# Mutations in an antibody Fv against a head-tail adaptor protein

The target is a head-tail adaptor protein: MSDKPLNPGDLNCRVILREVKSGRGPLGEVLPAAPVVMGKAWAKIEPISNRKIRSADQQQIVETCLFTLYPRRDISIDWQIVTTAGVFTVRVVDRVSHADRILITGEADIRHDRTEP

The starting Fv, numbered sequentially along VH and along VL: VH: EVQLLESGGGLVQPGGSLRLSCAASGFTFSNYDMSWVRQAPGKGLEWVSSIWAIEGLKYYADSVKGRFTISRDNSKNTLYLQMNSLRAEDTAVYYCARLPPEILTPNDNDIVWGQGTTVTVSS VL: QAVLTQPASLSASPGASASLTCTLRSGISVGEYEIYWYQQKPGSPPQYLLRYFSDDYKQQGSGVPSRFSGSKDASANAGILLISGLQSEDEADYYCMIDLGTDDVFGGGTKLTVL

Computed backbone of the complex, before any changes:
Amino acid sequence: MSDKPLNPGDLNCRVILREVKSGRGPLGEVLPAAPVVMGKAWAKIEPISNRKIRSADQQQIVETCLFTLYPRRDISIDWQIVTTAGVFTVRVVDRVSHADRILITGEADIRHDRTEP
Amino acid sequence: EVQLLESGGGLVQPGGSLRLSCAASGFTFSNYDMSWVRQAPGKGLEWVSSIWAIEGLKYYADSVKGRFTISRDNSKNTLYLQMNSLRAEDTAVYYCARLPPEILTPNDNDIVWGQGTTVTVSS
Amino acid sequence: QAVLTQPASLSASPGASASLTCTLRSGISVGEYEIYWYQQKPGSPPQYLLRYFSDDYKQQGSGVPSRFSGSKDASANAGILLISGLQSEDEADYYCMIDLGTDDVFGGGTKLTVL
């Protein structure tokens, strides 16, 4: 774990932040709501772990990444971070460890080839 | 050298339409968000619209929603602004702007402005 | 109330410093936003100067002299463009801007006169 101040180049990826809420159908049933884009942010993206999950003939990789962003108050658990590599669901938001950044743990379900030898 | 060159401005009557173009060169056009910003005579800068490189998402100032459409053609390195139902208050110099790239590079992260094209909406 | 407020004009002497302020509306904290600065001379398009979030998160435009720098005054809820060693060519209009997420918002601009 580095205590160095971040250089401007360390936040080198532009990501899209989306809020995901539950919606209601015409009969009051709970439905998945369409994500709402809240904006863009600069981020540093660091893989933390990969975890394989097997289901029938499929293999799923759950990737966990650490995202470093500028401090902000609006990001919450279950938001999404859209990157060029995929969509990550926010699991942890750490606003307290550093005064000049926030740390976000995000998970993505990245599917691999079903039958790779 | 990064260059942006706007065209398509002119004189048009209220209710008319114009299409602005911005020809881009000197960079990988598809990697950059692009924007239109206008400046009415004697006034400050007003953001009009942006189109993002990721997913091609489009956003508009409230003053132009429903009347203006931003688009891009990455194969032609060209940004467009279709302006419909023009009003006198749309009279301005319209600038094309290149925003920072989605992934910063060592060499080319500047915001770049074009020279502008003048739109005059008048009876 | 405007999202960004800049004084309409500011005067300073050659060789001195000028601090141009960009005050955010109540309810929008300067600590959460990157402040972009542009220079515009009469008859010309704007030119990108720099963007500033903090001393660790900033970027100077290519060819922009180091005498231009950004900062923030948290107590005033304002971004600041500092121009030191003022030269006559620094006489221009200066705009701040922030990205509110999907919308960009400009300040009204400050006319800097070097006398």
């Amino acid at each position: 774990m580095s205590d160095k101040p971040l250089n401007p180049g360390d936040l080198n990826c532009r990501v899209i932040l989306r809020e995901v809420k539950s919606g209601r159908g015409p009969l009051g049933e709970v439905l998945p709501a369409a994500p709402v884009v809240m904006g863009k942010a600069w981020a540093k993206i660091e893989p933390i772990s990969n975890r394989k999950i097997r289901s029938a003939d499929q293999q799923q990789i759950v990737e966990t990444c650490l995202f470093t962003l500028y401090p902000r108050r609006d990001i919450s658990i279950d938001w999404q971070i859209v990157t060029t590599a995929g969509v990550f669901t926010v699991r942890v938001v750490d606003r307290v460890s550093h005064a000049d950044r926030i740390l976000i743990t995000g998970e993505a379900d990245i599917r691999h080839d079903r039958t790779e030898p | 050298e990064v260059q942006l060159l706007e065209s398509g401005g002119g004189l048009v009557q209220p209710g008319g339409s114009l299409r602005l173009s911005c020809a881009a060169s000197g960079f990988t056009f598809s990697n950059y968000d692009m924007s239109w910003v206008r400046q009415a005579p004697g006034k400050g800068l007003e953001w009009v619209s942006s189109i993002w490189a990721i997913e091609g998402l489009k956003y508009y100032a409230d003053s132009v929603k429903g009347r203006f459409t931003i688009s891009r053609d990455n194969s032609k390195n060209t940004l467009y602004l279709q302006m419909n139902s023009l009003r006198a208050e749309d009279t301005a110099v319209y600038y094309c702007a290149r925003l920072p790239p989605e992934i910063l590079t060592p060499n080319d992260n500047d915001i770049v402005w074009g020279q502008g094209t003048t739109v005059t909406v008048s009876s | 109330q405007a999202v960004l407020t800049q004084p309409a004009s500011l005067s300073a002497s050659p060789g001195a410093s000028a601090s141009l302020t960009c005050t955010l509306r109540s309810g929008i904290s300067v600590g959460e936003y990157e402040i972009y600065w542009y220079q515009q001379k009469p008859g010309s398009p704007p030119q990108y100067l720099l963007r500033y979030f903090s001393d660790d998160y900033k970027q100077q435009g290519s060819g922009v002299p180091s005498r231009f720098s950004g900062s923030k005054d948290a107590s005033a809820n304002a971004g600041i463009l500092l121009i030191s060693g003022l030269q006559s060519e620094d006489e221009a209009d200066y705009y701040c801007m922030i990205d509110l997420g999907t919308d960009d918002v400009f300040g009204g601009g400050t006319k800097l006169t070097v006398l």

All structures and effects on binding are computed estimates, and none has been tested by experiment.

## VL p.Tyr57Trp

Exchanging this CDR-L2 tyrosine for tryptophan gives a predicted loss against the starting design, our first baseline. VL Tyr57 lies against target Leu6, Leu11, Tyr70 and Asp100, whereas the variant cannot be placed reliably on the target. The site may not accommodate the larger indole ring, so tyrosine stays.

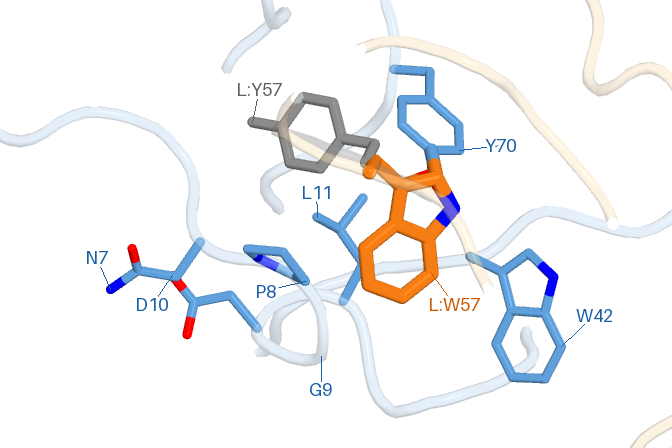
VL p.Tyr57Trp near target Leu11, Trp42 and Tyr70, with the old side chain in gray, the new one in orange and target residues in blue. The close-ups each come from a single predicted structure, whose polar contacts are dashed; the discussion ignores those that don't recur across predictions.

## VL p.Glu32Gly

Glycine at this CDR-L1 position brings a large predicted loss. In the baseline, VL Glu32 rests against target Arg72 and Arg73 and forms a salt bridge with the latter. The variant has no dependable pose, but glycine can offer neither packing nor charge to this basic patch, and it may also loosen the loop.

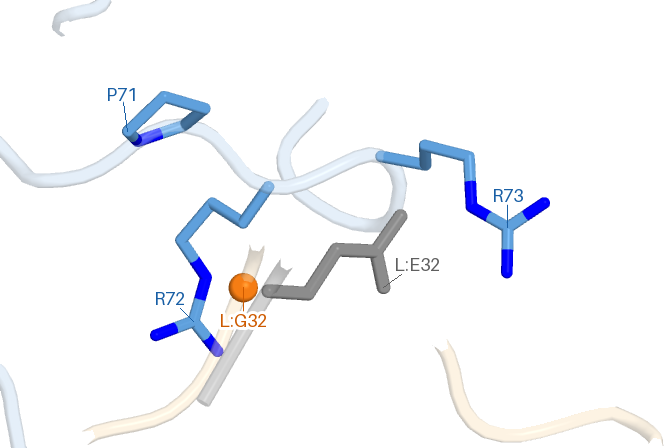
VL p.Glu32Gly, overlaid on the baseline pose, with target Pro71, Arg72 and Arg73.

## VL p.Ser29Asp

Adding an acid to the same loop leaves predicted binding essentially unchanged. VL Ser29 only grazes target Arg73, and the aspartate makes no lasting contact. Elsewhere, VL Glu34 gains a salt bridge to target Arg14 and a hydrogen bond to target Trp42, against which VL Arg51 now packs. These contacts bring no net advantage, and serine is retained.

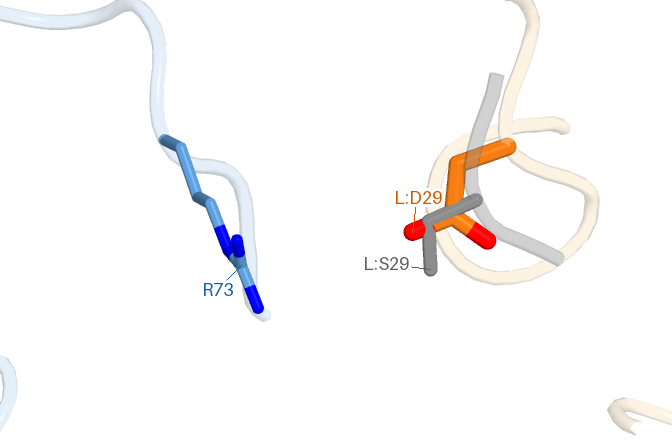
VL p.Ser29Asp with target Arg73.

## VL p.Arg51Val

This framework mutation produces a predicted loss. VL Arg51 has only marginal contact with target Trp42 in the baseline, which hardly explains the result, and the valine variant's placement is uncertain. The long arginine may help support neighboring side chains in a way that a short, branched residue cannot.

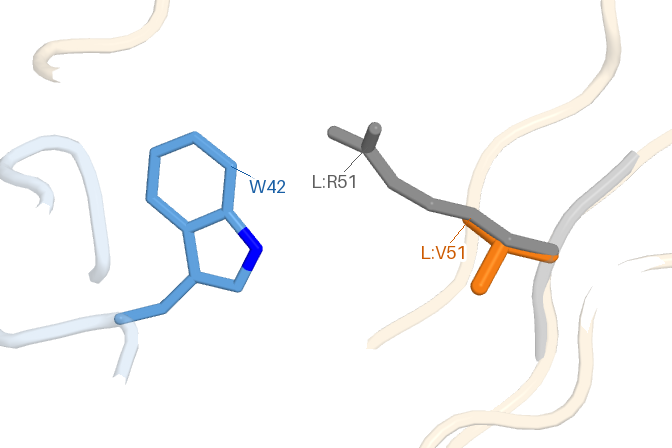
VL p.Arg51Val, overlaid on the baseline pose, with target Trp42.

## VL p.Asp56Ser

Serine at this CDR-L2 position is predicted to be neutral. VL Asp56 packs against target Pro5 but also lies near target Asp100, another negative charge. Serine removes both features and merely brushes target Leu6, Asn7, Pro8 and Asp100. Relief of repulsion may be offset by lost packing, and the baseline stands.

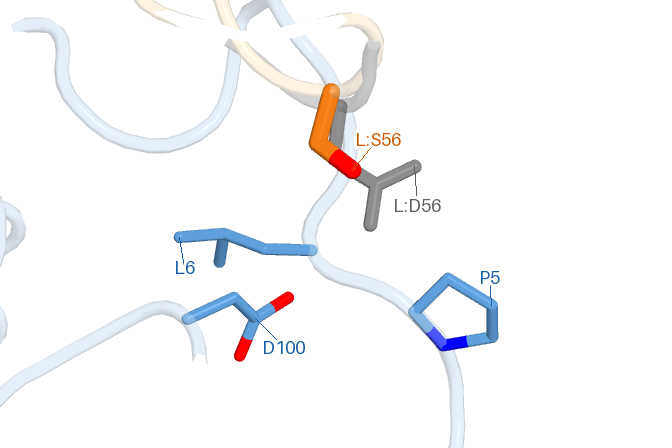
VL p.Asp56Ser with target Pro5, Leu6 and Asp100.

## VL p.Tyr57Lys

A large predicted loss follows when lysine replaces VL Tyr57. The ring that sat against target Leu6, Leu11 and Tyr70 is gone, and no trustworthy pose emerges. A flexible, charged side chain probably suits this largely hydrophobic surface poorly, even with target Asp100 nearby. Taken with tryptophan, this suggests that both aromatic character and size matter.

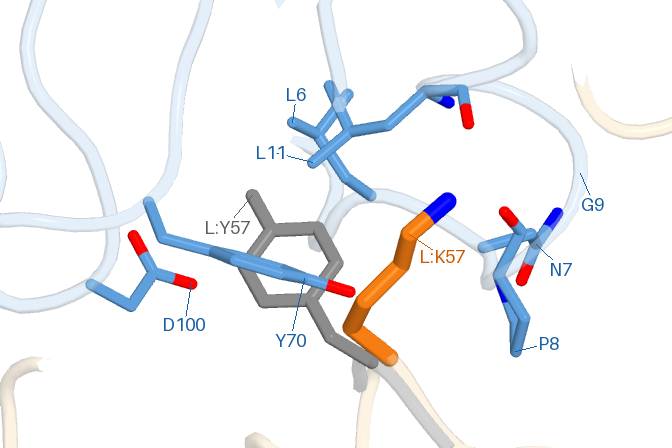
VL p.Tyr57Lys, overlaid on the baseline pose, with target Leu6, Leu11, Tyr70 and Asp100.

## VH p.Leu57Ile

Swapping leucine for its isomer in CDR-H2 results in a predicted loss. VH Leu57 only skims target Ile16 and Val37, and the variant's binding geometry is unresolved, so the contacts say little about the cause. Branching closer to the backbone could disturb the loop's shape.

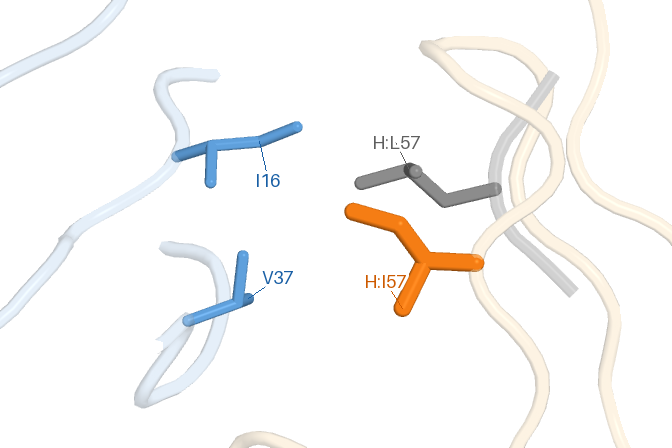
VH p.Leu57Ile with target Ile16 and Val37.

## VL p.Asp56Lys

Reversing the charge at VL position 56 yields a predicted gain, and this variant becomes the baseline. The aspartate's packing against target Pro5 and its unfavorable approach to target Asp100 disappear, although lysine meets a like charge of its own in target Arg101. VL Arg51 also settles against target Trp42.

The contacts do not fully explain the gain. Serine removed the acid without benefit, and the same VL Arg51 contact appeared in the neutral VL p.Ser29Asp variant. A positive charge may better suit the overall electrostatics here.

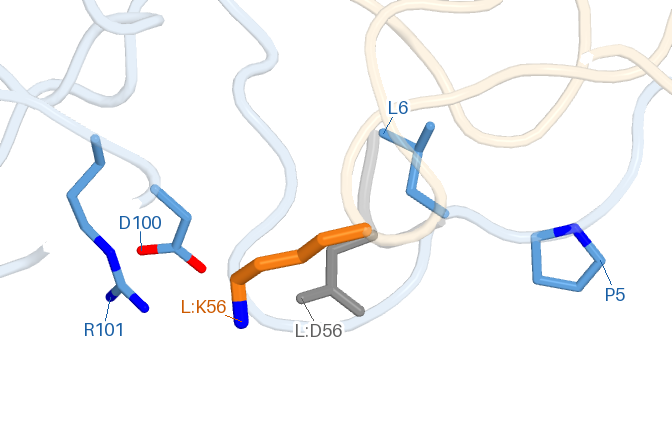
VL p.Asp56Lys with target Pro5, Leu6, Asp100 and Arg101.

## VH p.Glu102Pro

On the baseline carrying VL Lys56, this CDR-H3 proline causes a predicted loss. VH Glu102 packs against target Arg14, and their backbones share a hydrogen bond. The variant cannot be positioned with confidence, so the fate of that bond is unknown. Proline's restricted geometry may not suit the loop in this sequence context.

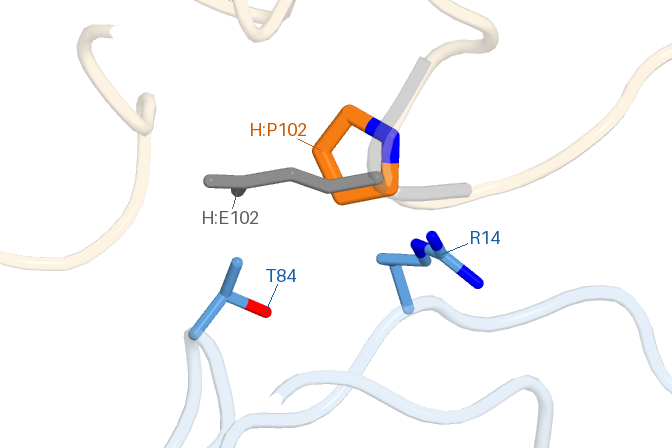
VH p.Glu102Pro with target Arg14 and Thr84.

## VH p.Pro101Met

Methionine one position earlier leads to a large predicted loss. VH Pro101 makes only glancing contact with target Arg14 and Trp42, too little to account for the effect, and the variant lacks a reliable pose. The proline probably acts indirectly, holding CDR-H3 in a shape that lets its neighbors reach the target.

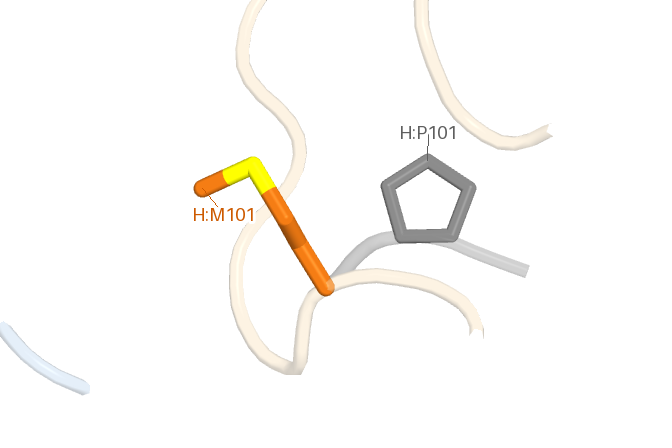
VH p.Pro101Met, with no target residue close enough to be drawn.

## VH p.Pro100Phe

Phenylalanine in place of the adjacent proline delivers a large predicted gain and joins VL Lys56 in the baseline. Both the old and new residues pack against target Trp42, but a phenyl ring offers the indole a broader surface, which plausibly improves the fit. VH Pro106 also comes to rest on target Leu6, so an adjustment of the loop may contribute.

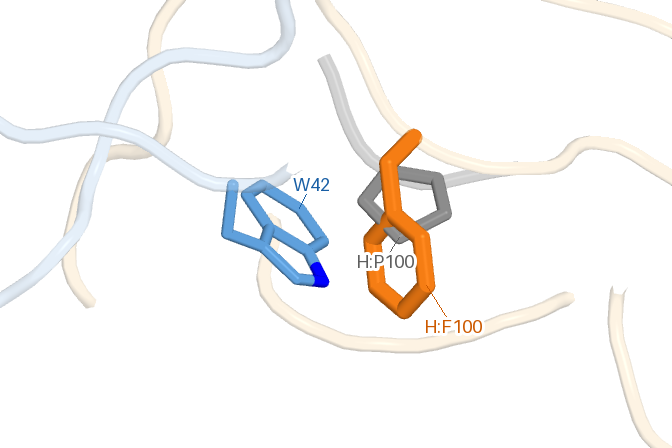
VH p.Pro100Phe with target Trp42.

## VH p.Glu102Pro and VL p.Asp99Glu

Together these mutations give a predicted gain, and both are carried forward. In the current baseline, VH Glu102 makes the backbone hydrogen bond to target Arg14 and lies against target Thr84, and proline preserves both contacts. In CDR-L3, VL Glu99 keeps the aspartate's salt bridge to target Arg14 with a side chain one methylene longer. VH Ile54 adds packing against target Thr83 and Thr84.

Neither mutation can take the credit alone. The same proline was unfavorable by itself before VH Phe100 was present, so its effect may depend on that residue, on the longer VL acid, or on both.

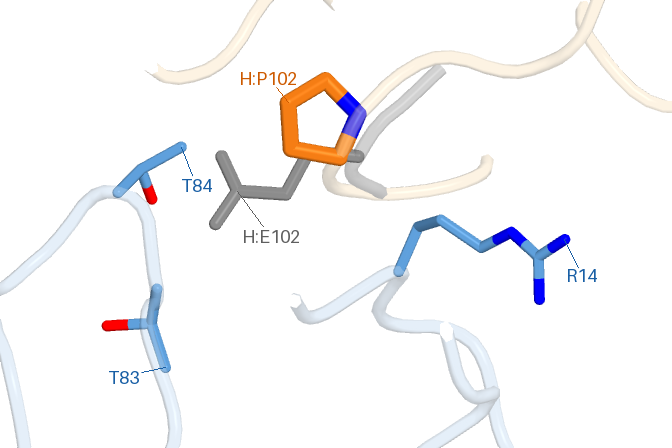
VH p.Glu102Pro in the paired variant, with target Arg14, Thr83 and Thr84.

## VH p.Leu104Val

Shortening this CDR-H3 side chain makes no appreciable difference to predicted binding. Valine keeps leucine's backbone hydrogen bond to target Asn12 and its contact with target Trp42, while giving up the packing against Asn12. That packing therefore seems dispensable, but leucine remains in the baseline.

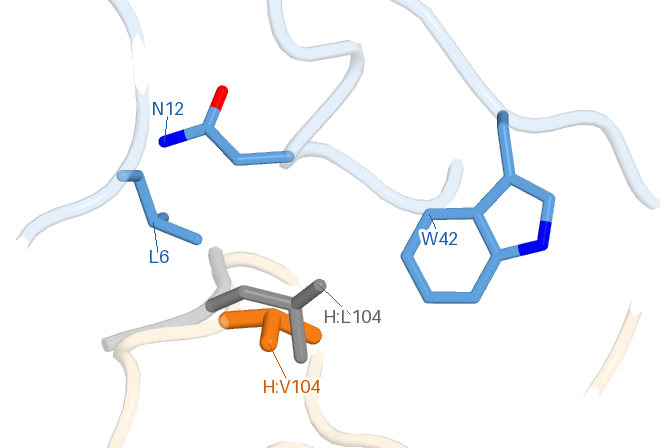
VH p.Leu104Val with target Leu6, Asn12 and Trp42.

## VH p.Ile103Asn

With asparagine at this CDR-H3 position, the prediction stays about level. VH Ile103 lightly touches target Asn12, Cys13 and Thr84, whereas asparagine forms a hydrogen bond to Thr84. The new bond may only repay the cost of stripping water from the amide, and the mutation is not kept.

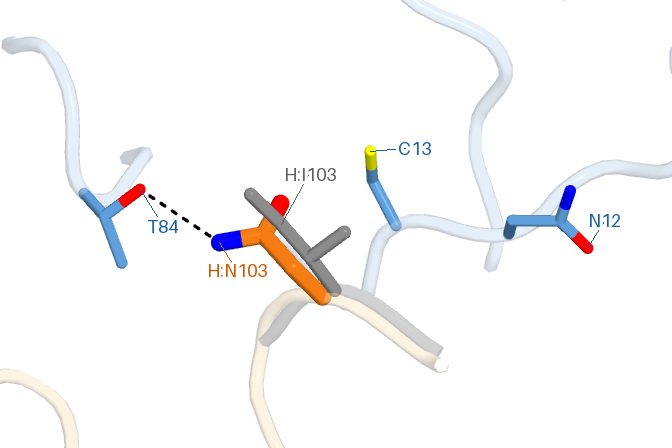
VH p.Ile103Asn with target Asn12, Cys13 and Thr84.

## The Fv with VH p.Pro100Phe, VH p.Glu102Pro, VL p.Asp56Lys and VL p.Asp99Glu

The best design of the series combines these mutations, with a confidently modeled interface and a large predicted gain over the start: VH: EVQLLESGGGLVQPGGSLRLSCAASGFTFSNYDMSWVRQAPGKGLEWVSSIWAIEGLKYYADSVKGRFTISRDNSKNTLYLQMNSLRAEDTAVYYCARLFPPILTPNDNDIVWGQGTTVTVSS VL: QAVLTQPASLSASPGASASLTCTLRSGISVGEYEIYWYQQKPGSPPQYLLRYFSDKYKQQGSGVPSRFSGSKDASANAGILLISGLQSEDEADYYCMIELGTDDVFGGGTKLTVL

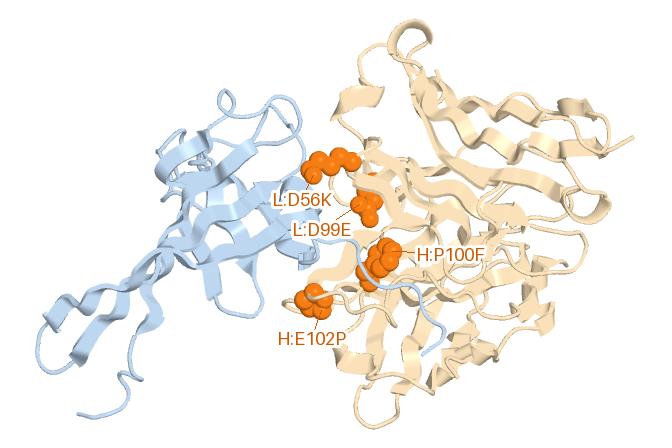
The whole final complex, with the target in pale blue, the Fv in pale orange and side chains that differ from the start as orange spheres.

## What this target wants from a binder

The predictions favor an aromatic ring at VH position 100 against target Trp42, with leucine or valine at VH 104 and arginine at VL 51 alongside. Around target Tyr70, they favor tyrosine at VL 57, accompanied in the model by VL Phe53 and a hydrogen bond from VL Glu34. VH Trp52 and Ile54 provide hydrophobic cover for target Ile16, though neither was varied.

Acids meet the target's basic residues: VL Glu32 pairs with Arg73, VL Glu99 with Arg14, VH Asp33 with Lys40 and VH Glu55 with Arg18. Only the first was tested by removing the charge. At VL 56, lysine is preferred to aspartate or serine. CDR-H3 makes backbone hydrogen bonds to target Asn12 and Arg14, and proline at VH 102 is supported only in the company of VH Phe100 and VL Glu99.

The predictions argue most strongly against glycine at VL 32, lysine at VL 57 and methionine in place of VH Pro101. They also disfavor tryptophan at VL 57, valine at VL 51 and isoleucine at VH 57. A residue with little target contact is not necessarily free to change, and an added polar contact does not by itself ensure a predicted gain.